A binder for this site had to satisfy two kinds of chemistry at once: an exposed strand edge, with backbone groups available for hydrogen bonding, and a neighboring surface where nonpolar side chains lie among charged and polar ones. The target was the CarD-like/TRCF RNAP-interacting domain-containing protein from a Chloroflexota bacterium.

Target sequence: MFTVGSKVVHPCYGAGTVVRIQDKSIGDTTHAYYVIDTVSRSMQLMVPVSGADDAGLRQVLNATVLREMLAACHEEPKEDEINSDLRARQTAMRELLKSGDVCEVVDVVRQLFYLNSMRPLGTVDRQLFDQGKELLAGELALSTGVDMLTAMQEVEDHLAVMLGEDSAEAEAAQ

Starting 68-residue minibinder: MSEEEAWELARRVVEEMKRFERVVGLEELEGVEISVRYDPETNEYVLFMLMKAPRDLFIIRRIRVPAN

All structures, and the effect of every swap, were computed rather than measured. In the starting model, the binder's third strand paired with the target's edge at Ser42, Gln44 and Met46, while its first helix reached target Cys12, Tyr13, Lys98 and Gln127. Each step altered the working design, meaning the best binder so far, and only improvements were carried forward.

## Step 1: L26E

With L26E in place, predicted binding was about the same as for the starting design. Neither leucine nor glutamate at this binder loop position held a steady contact with the target, which may explain why the charge was tolerated.

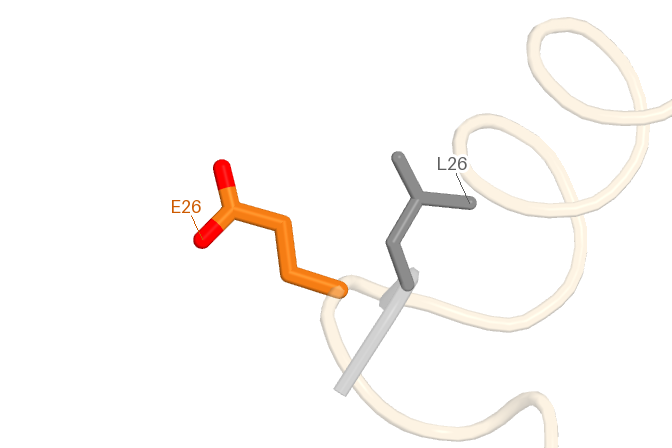
L26E, with the old side chain gray and the new one orange; target residues, blue in other close-ups, are too distant to be drawn. In every panel, a dashed line is a polar contact in that particular model; the text follows the consensus of the predictions, so the two can differ.

## Step 2: F20L and R55K

F20L and R55K together appeared favorable to modelled binding, and both were kept. Binder helix position 20 traded a glancing contact with target Tyr13 for one with Met43. In the binder loop, Lys55 still grazed target Pro48 and also approached the oppositely charged Asp54, while binder Leu57 settled against target Val47. Neither swap could be credited alone.

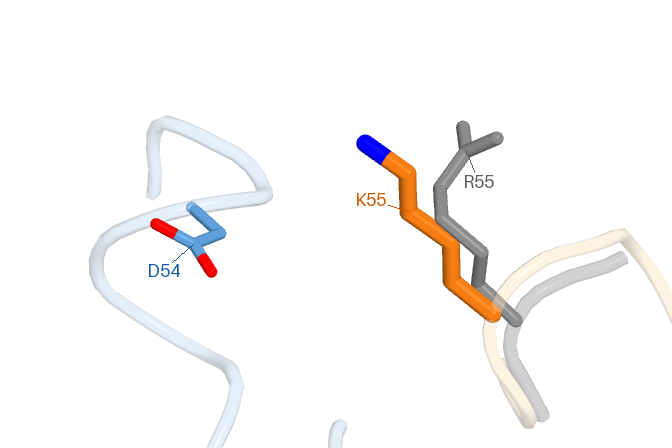
R55K beside target Asp54.

## Step 3: D56P and F58Y

D56P with F58Y yielded a looser predicted binder. Proline in the loop gave up aspartate's contact with target Ile26. On the third strand, tyrosine kept phenylalanine's contacts with target Lys24, Tyr33 and Met46, but also missed Ile26. Uncovering that nonpolar side chain may have been costly, and either swap could have been responsible.

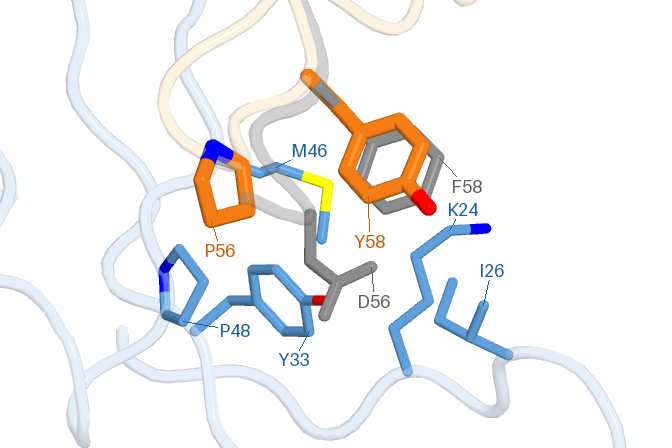
D56P and F58Y with target Lys24, Ile26, Tyr33, Met46 and Pro48.

## Step 4: R22E and I59Y

The R22E and I59Y variant was predicted to bind far less tightly than the working design. Binder Arg22 had only brushed target Gln127 and Gln131, whereas binder Ile59 had nestled among target Tyr13, Met43 and Leu45. The variant could not be placed reliably, so crowding by tyrosine was only a guess, inseparable from the charge reversal in the helix.

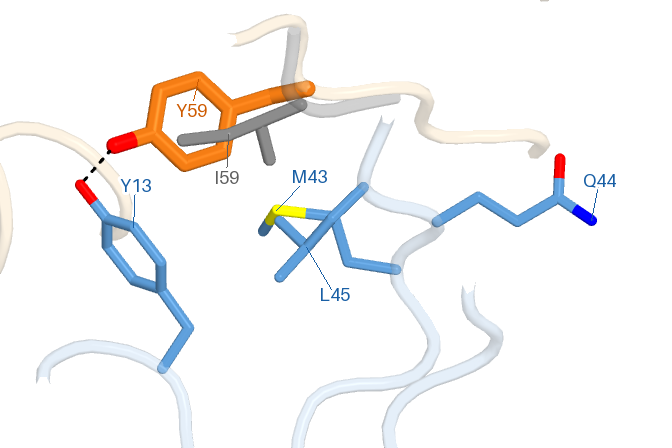
I59Y with target Tyr13, Met43, Gln44 and Leu45.

## Step 5: I60L

With I60L, the binder was expected to hold the target less well. Leucine preserved the backbone hydrogen bond to target Gln44 but lost isoleucine's packing against Gln44 and Met46. Isoleucine branches next to the backbone, a shape that favors strands and probably fitted this surface better.

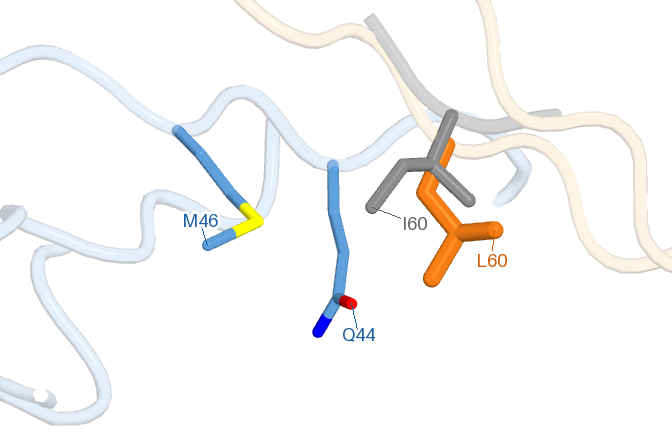
I60L opposite target Gln44 and Met46.

## Step 6: I59Q

With I59Q in place, computed binding was far weaker. No dependable bound arrangement emerged. Glutamine's polar amide was presumably a poor substitute for isoleucine in the nonpolar patch of target Tyr13, Met43 and Leu45.

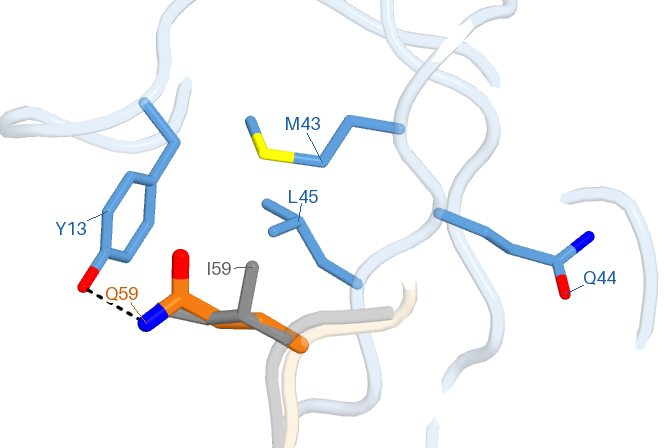
I59Q with target Tyr13, Met43, Gln44 and Leu45.

## Step 7: L20I

L20I seemed inconsequential for predicted binding, so binder Leu20 stayed. Both isomers merely skimmed target Met43, apparently leaving little for a change in branching to affect.

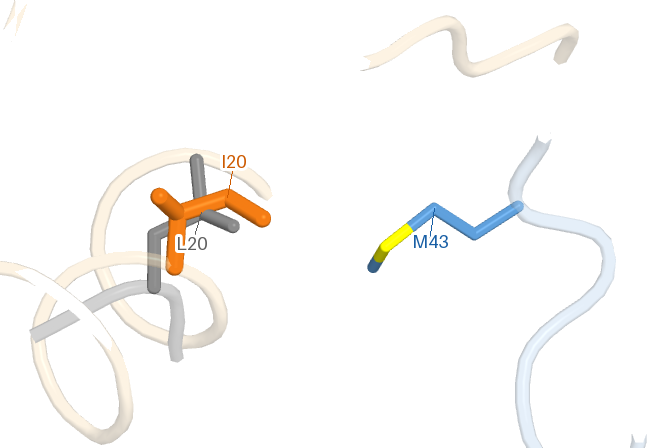
L20I near target Met43.

## Step 8: M17Q

M17Q yielded a far tighter predicted binder and joined the working design. Methionine in the first helix had made no lasting target contact, and glutamine only grazed target Tyr13, but the binder shifted on the target. Binder Glu21 gained a hydrogen bond to Tyr13. Binder Val23 left that ring, rested against target Gln127 and formed a backbone hydrogen bond to target Arg94. The benefit probably came from this repositioning, though the contacts did not reveal why glutamine caused it.

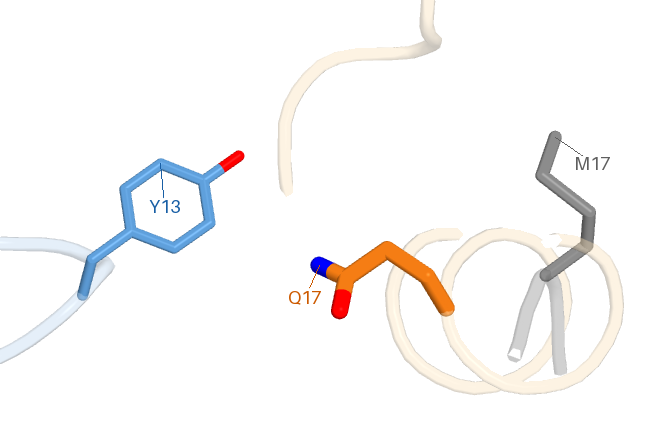
M17Q near target Tyr13.

## Step 9: E21V

The E21V variant was modelled to bind about as tightly as the working design and was not kept. Valine in the helix replaced glutamate's hydrogen bond to target Tyr13 with packing against the same residue, perhaps an even trade. Binder Leu26 also moved from target Cys12 to Arg94, which lost its hydrogen bond with binder Val23.

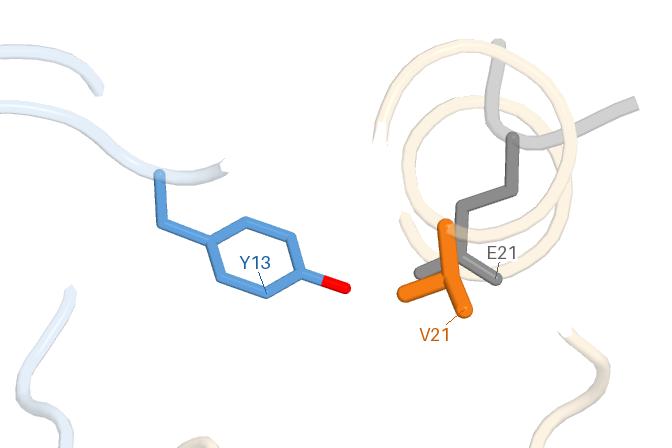
E21V beside target Tyr13.

## Step 10: L57I

With L57I, the binder was expected to hold the target about equally well. Leucine on the third strand had leaned on target Tyr13, while isoleucine spread light touches across target His10, Tyr13, Met46, Val47 and Pro48. These may have compensated for the firmer contact, and leucine stayed.

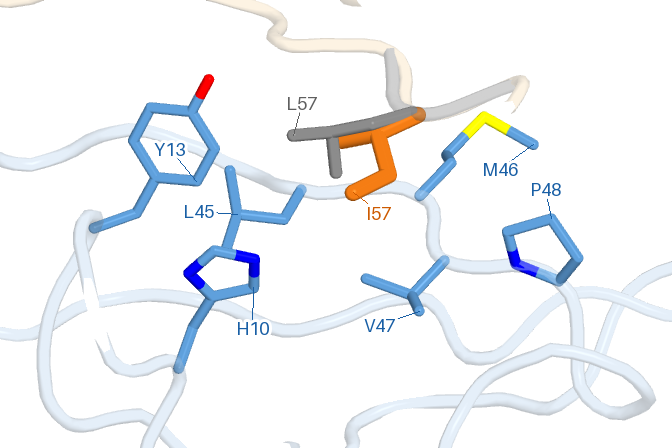
L57I among target His10, Tyr13, Leu45, Met46, Val47 and Pro48.

## Step 11: D56G

With D56G in place, predicted binding was essentially unchanged. Aspartate and glycine alike sat at the fringe of target Tyr33, Met46 and Pro48, suggesting that this loop side chain contributed little. Binder Asp56 remained.

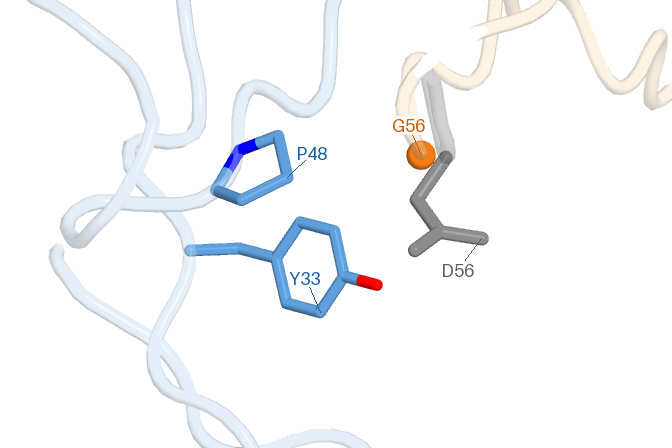
D56G near target Tyr33 and Pro48.

## Step 12: I60H

I60H appeared unfavorable to computed binding. Histidine kept the backbone hydrogen bond to target Gln44 but, like leucine earlier, lost the packing against Met46. Strand pairing seemed to be only part of what binder Ile60 supplied.

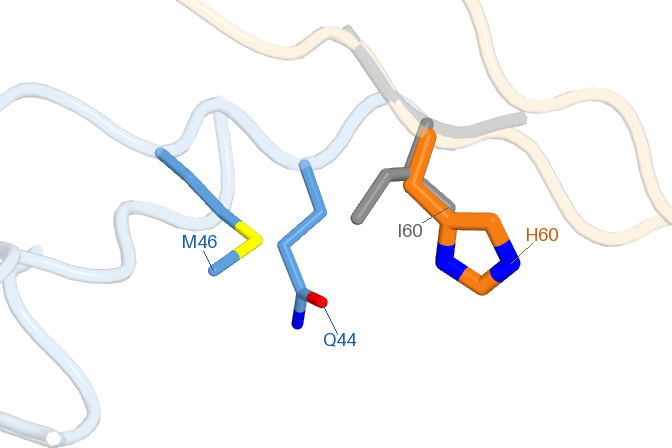
I60H opposite target Gln44 and Met46.

## Step 13: R61K

R61K yielded a far looser predicted binder, despite preserving the charge. Arginine on the third strand had hydrogen-bonded to the backbone of target Arg41 and Ser42 and lain against Met43. Lysine retained only the bond to Arg41, and the binder's helix also lost the contacts gained in step 8. Arginine's broad guanidinium group can bridge neighboring acceptors, which may have steadied the whole arrangement.

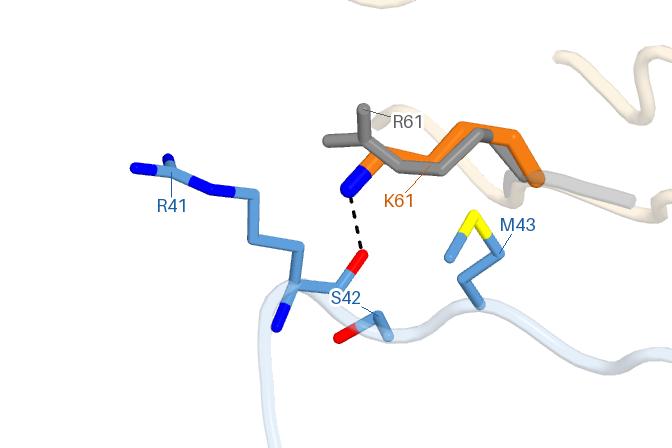
R61K with target Arg41, Ser42 and Met43.

## Step 14: L26K

The L26K variant was predicted to bind much less tightly. Binder Leu26 by now rested on target Cys12 and Tyr13, whereas lysine found no stable partner, and the helix contacts from step 8 again disappeared. A charge had been tolerated here in step 1, when leucine was unengaged. This time it displaced nonpolar packing, a likely reason for the difference.

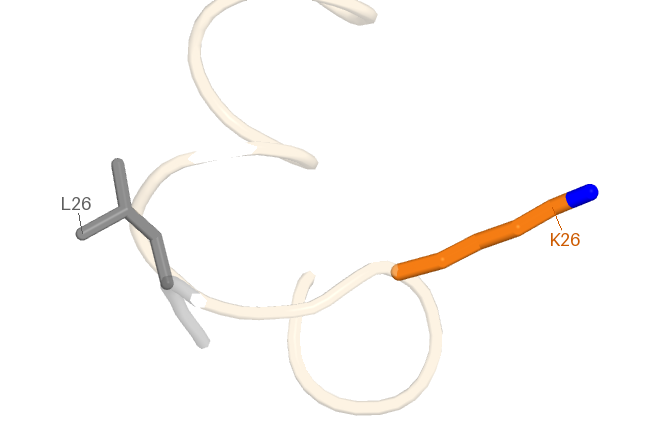
L26K, with the old binder overlaid on the new pose and no target residue near enough to draw.

## Step 15: L20F

With L20F, the binder was expected to hold the target better, and the swap was kept. Leucine had only brushed target Arg41, while the larger aromatic ring lay against target Tyr13 and Gln131. This reversed part of step 2: either the shifted helix now suited phenylalanine, or leucine had never been the helpful member of that pair.

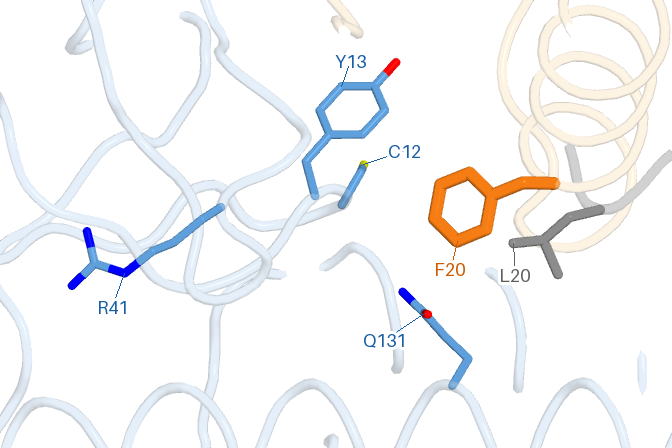
L20F with target Cys12, Tyr13, Arg41 and Gln131.

## Step 16: A53L

With A53L in place, modelled binding was weaker. Alanine on the binder's second strand had scarcely reached target Tyr13. Leucine pressed against it, and binder Asp56 gained contacts with target Ile26 and Tyr33. These added contacts did not explain the decline.

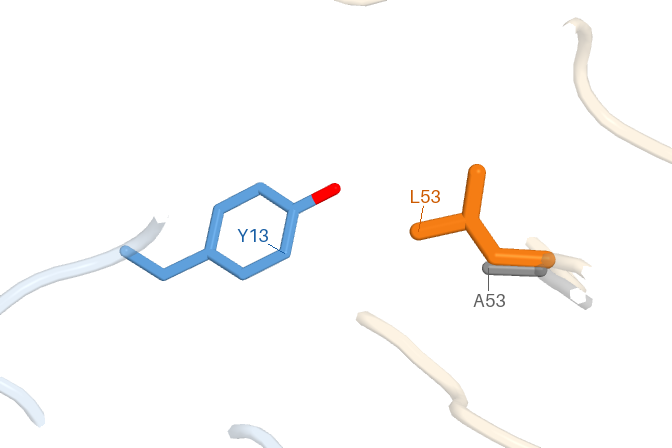
A53L beside target Tyr13.

## Step 17: E21V and G25P

E21V with G25P appeared strongly unfavorable to predicted binding. Valine lost glutamate's hydrogen bond and packing with target Tyr13, proline lost glycine's backbone hydrogen bond to target Lys98, and binder Leu26 came away from target Cys12 and Tyr13. Proline tends to distort helices and was the likelier cause, since E21V alone had been neutral. That test preceded L20F, however, so the blame remained uncertain.

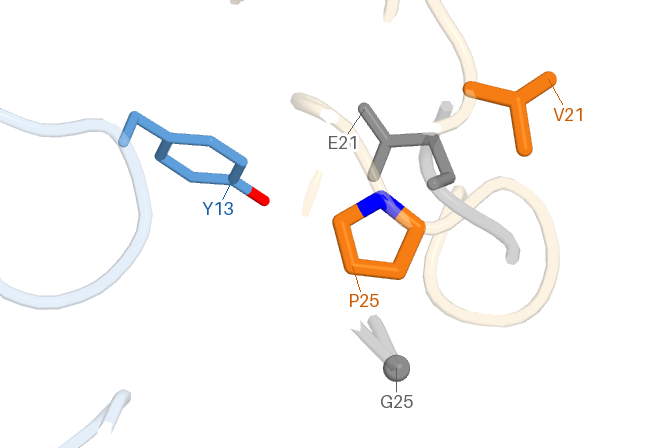
E21V and G25P near target Tyr13, with the old binder overlaid on the new pose.

## Step 18: G25L

G25L yielded a tighter predicted binder and was kept. Leucine at the helix end preserved the backbone hydrogen bond to target Lys98 and added packing against Cys12, Tyr13 and Lys98. Binder Leu26 moved from the first two of these to target Arg94, so the adjacent leucines probably covered more surface together.

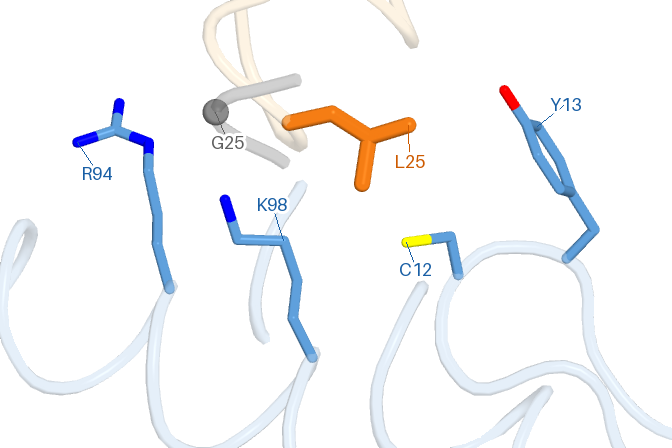
G25L with target Cys12, Tyr13, Arg94 and Lys98.

## What the predictions favored

The best design came from step 18. It carried M17Q, G25L and R55K, and was predicted to bind far better than the start, with a confidently modelled interface.

Final sequence: MSEEEAWELARRVVEEQKRFERVVLLEELEGVEISVRYDPETNEYVLFMLMKAPKDLFIIRRIRVPAN

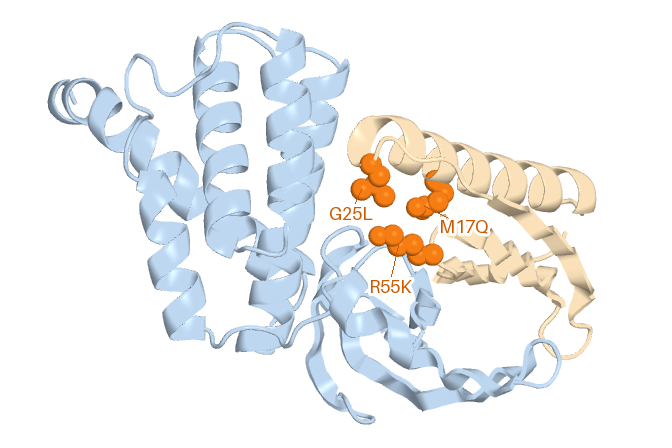
The final complex, with the target pale blue, the binder pale orange and side chains that differ from the start as orange spheres.

Along the target's strand edge, the predictions favored backbone pairing from binder Phe58 and Ile60 to target Met46 and Gln44, supported by well-fitted side chains. In the binder, that meant leucine or isoleucine at 57, phenylalanine at 58, isoleucine at 59 and 60, and arginine at 61 to reach the target backbone.

Around target Tyr13, they favored a binder helix with glutamine at 17, an aromatic ring at 20 and leucine at 25, followed by a nonpolar loop residue at 26. Binder Glu21 offered Tyr13 a hydrogen bond, although valine did as well when tried alone, and binder Val23 and Val24 rested against the target helix bearing Gln127.

The predictions argued against glutamine at binder position 59, leucine or histidine at 60, lysine at 26 or 61, and leucine at 53. Tyrosine at 58 or 59, glutamate at 22 and proline at 25 or 56 were also suspect, but appeared only in paired swaps.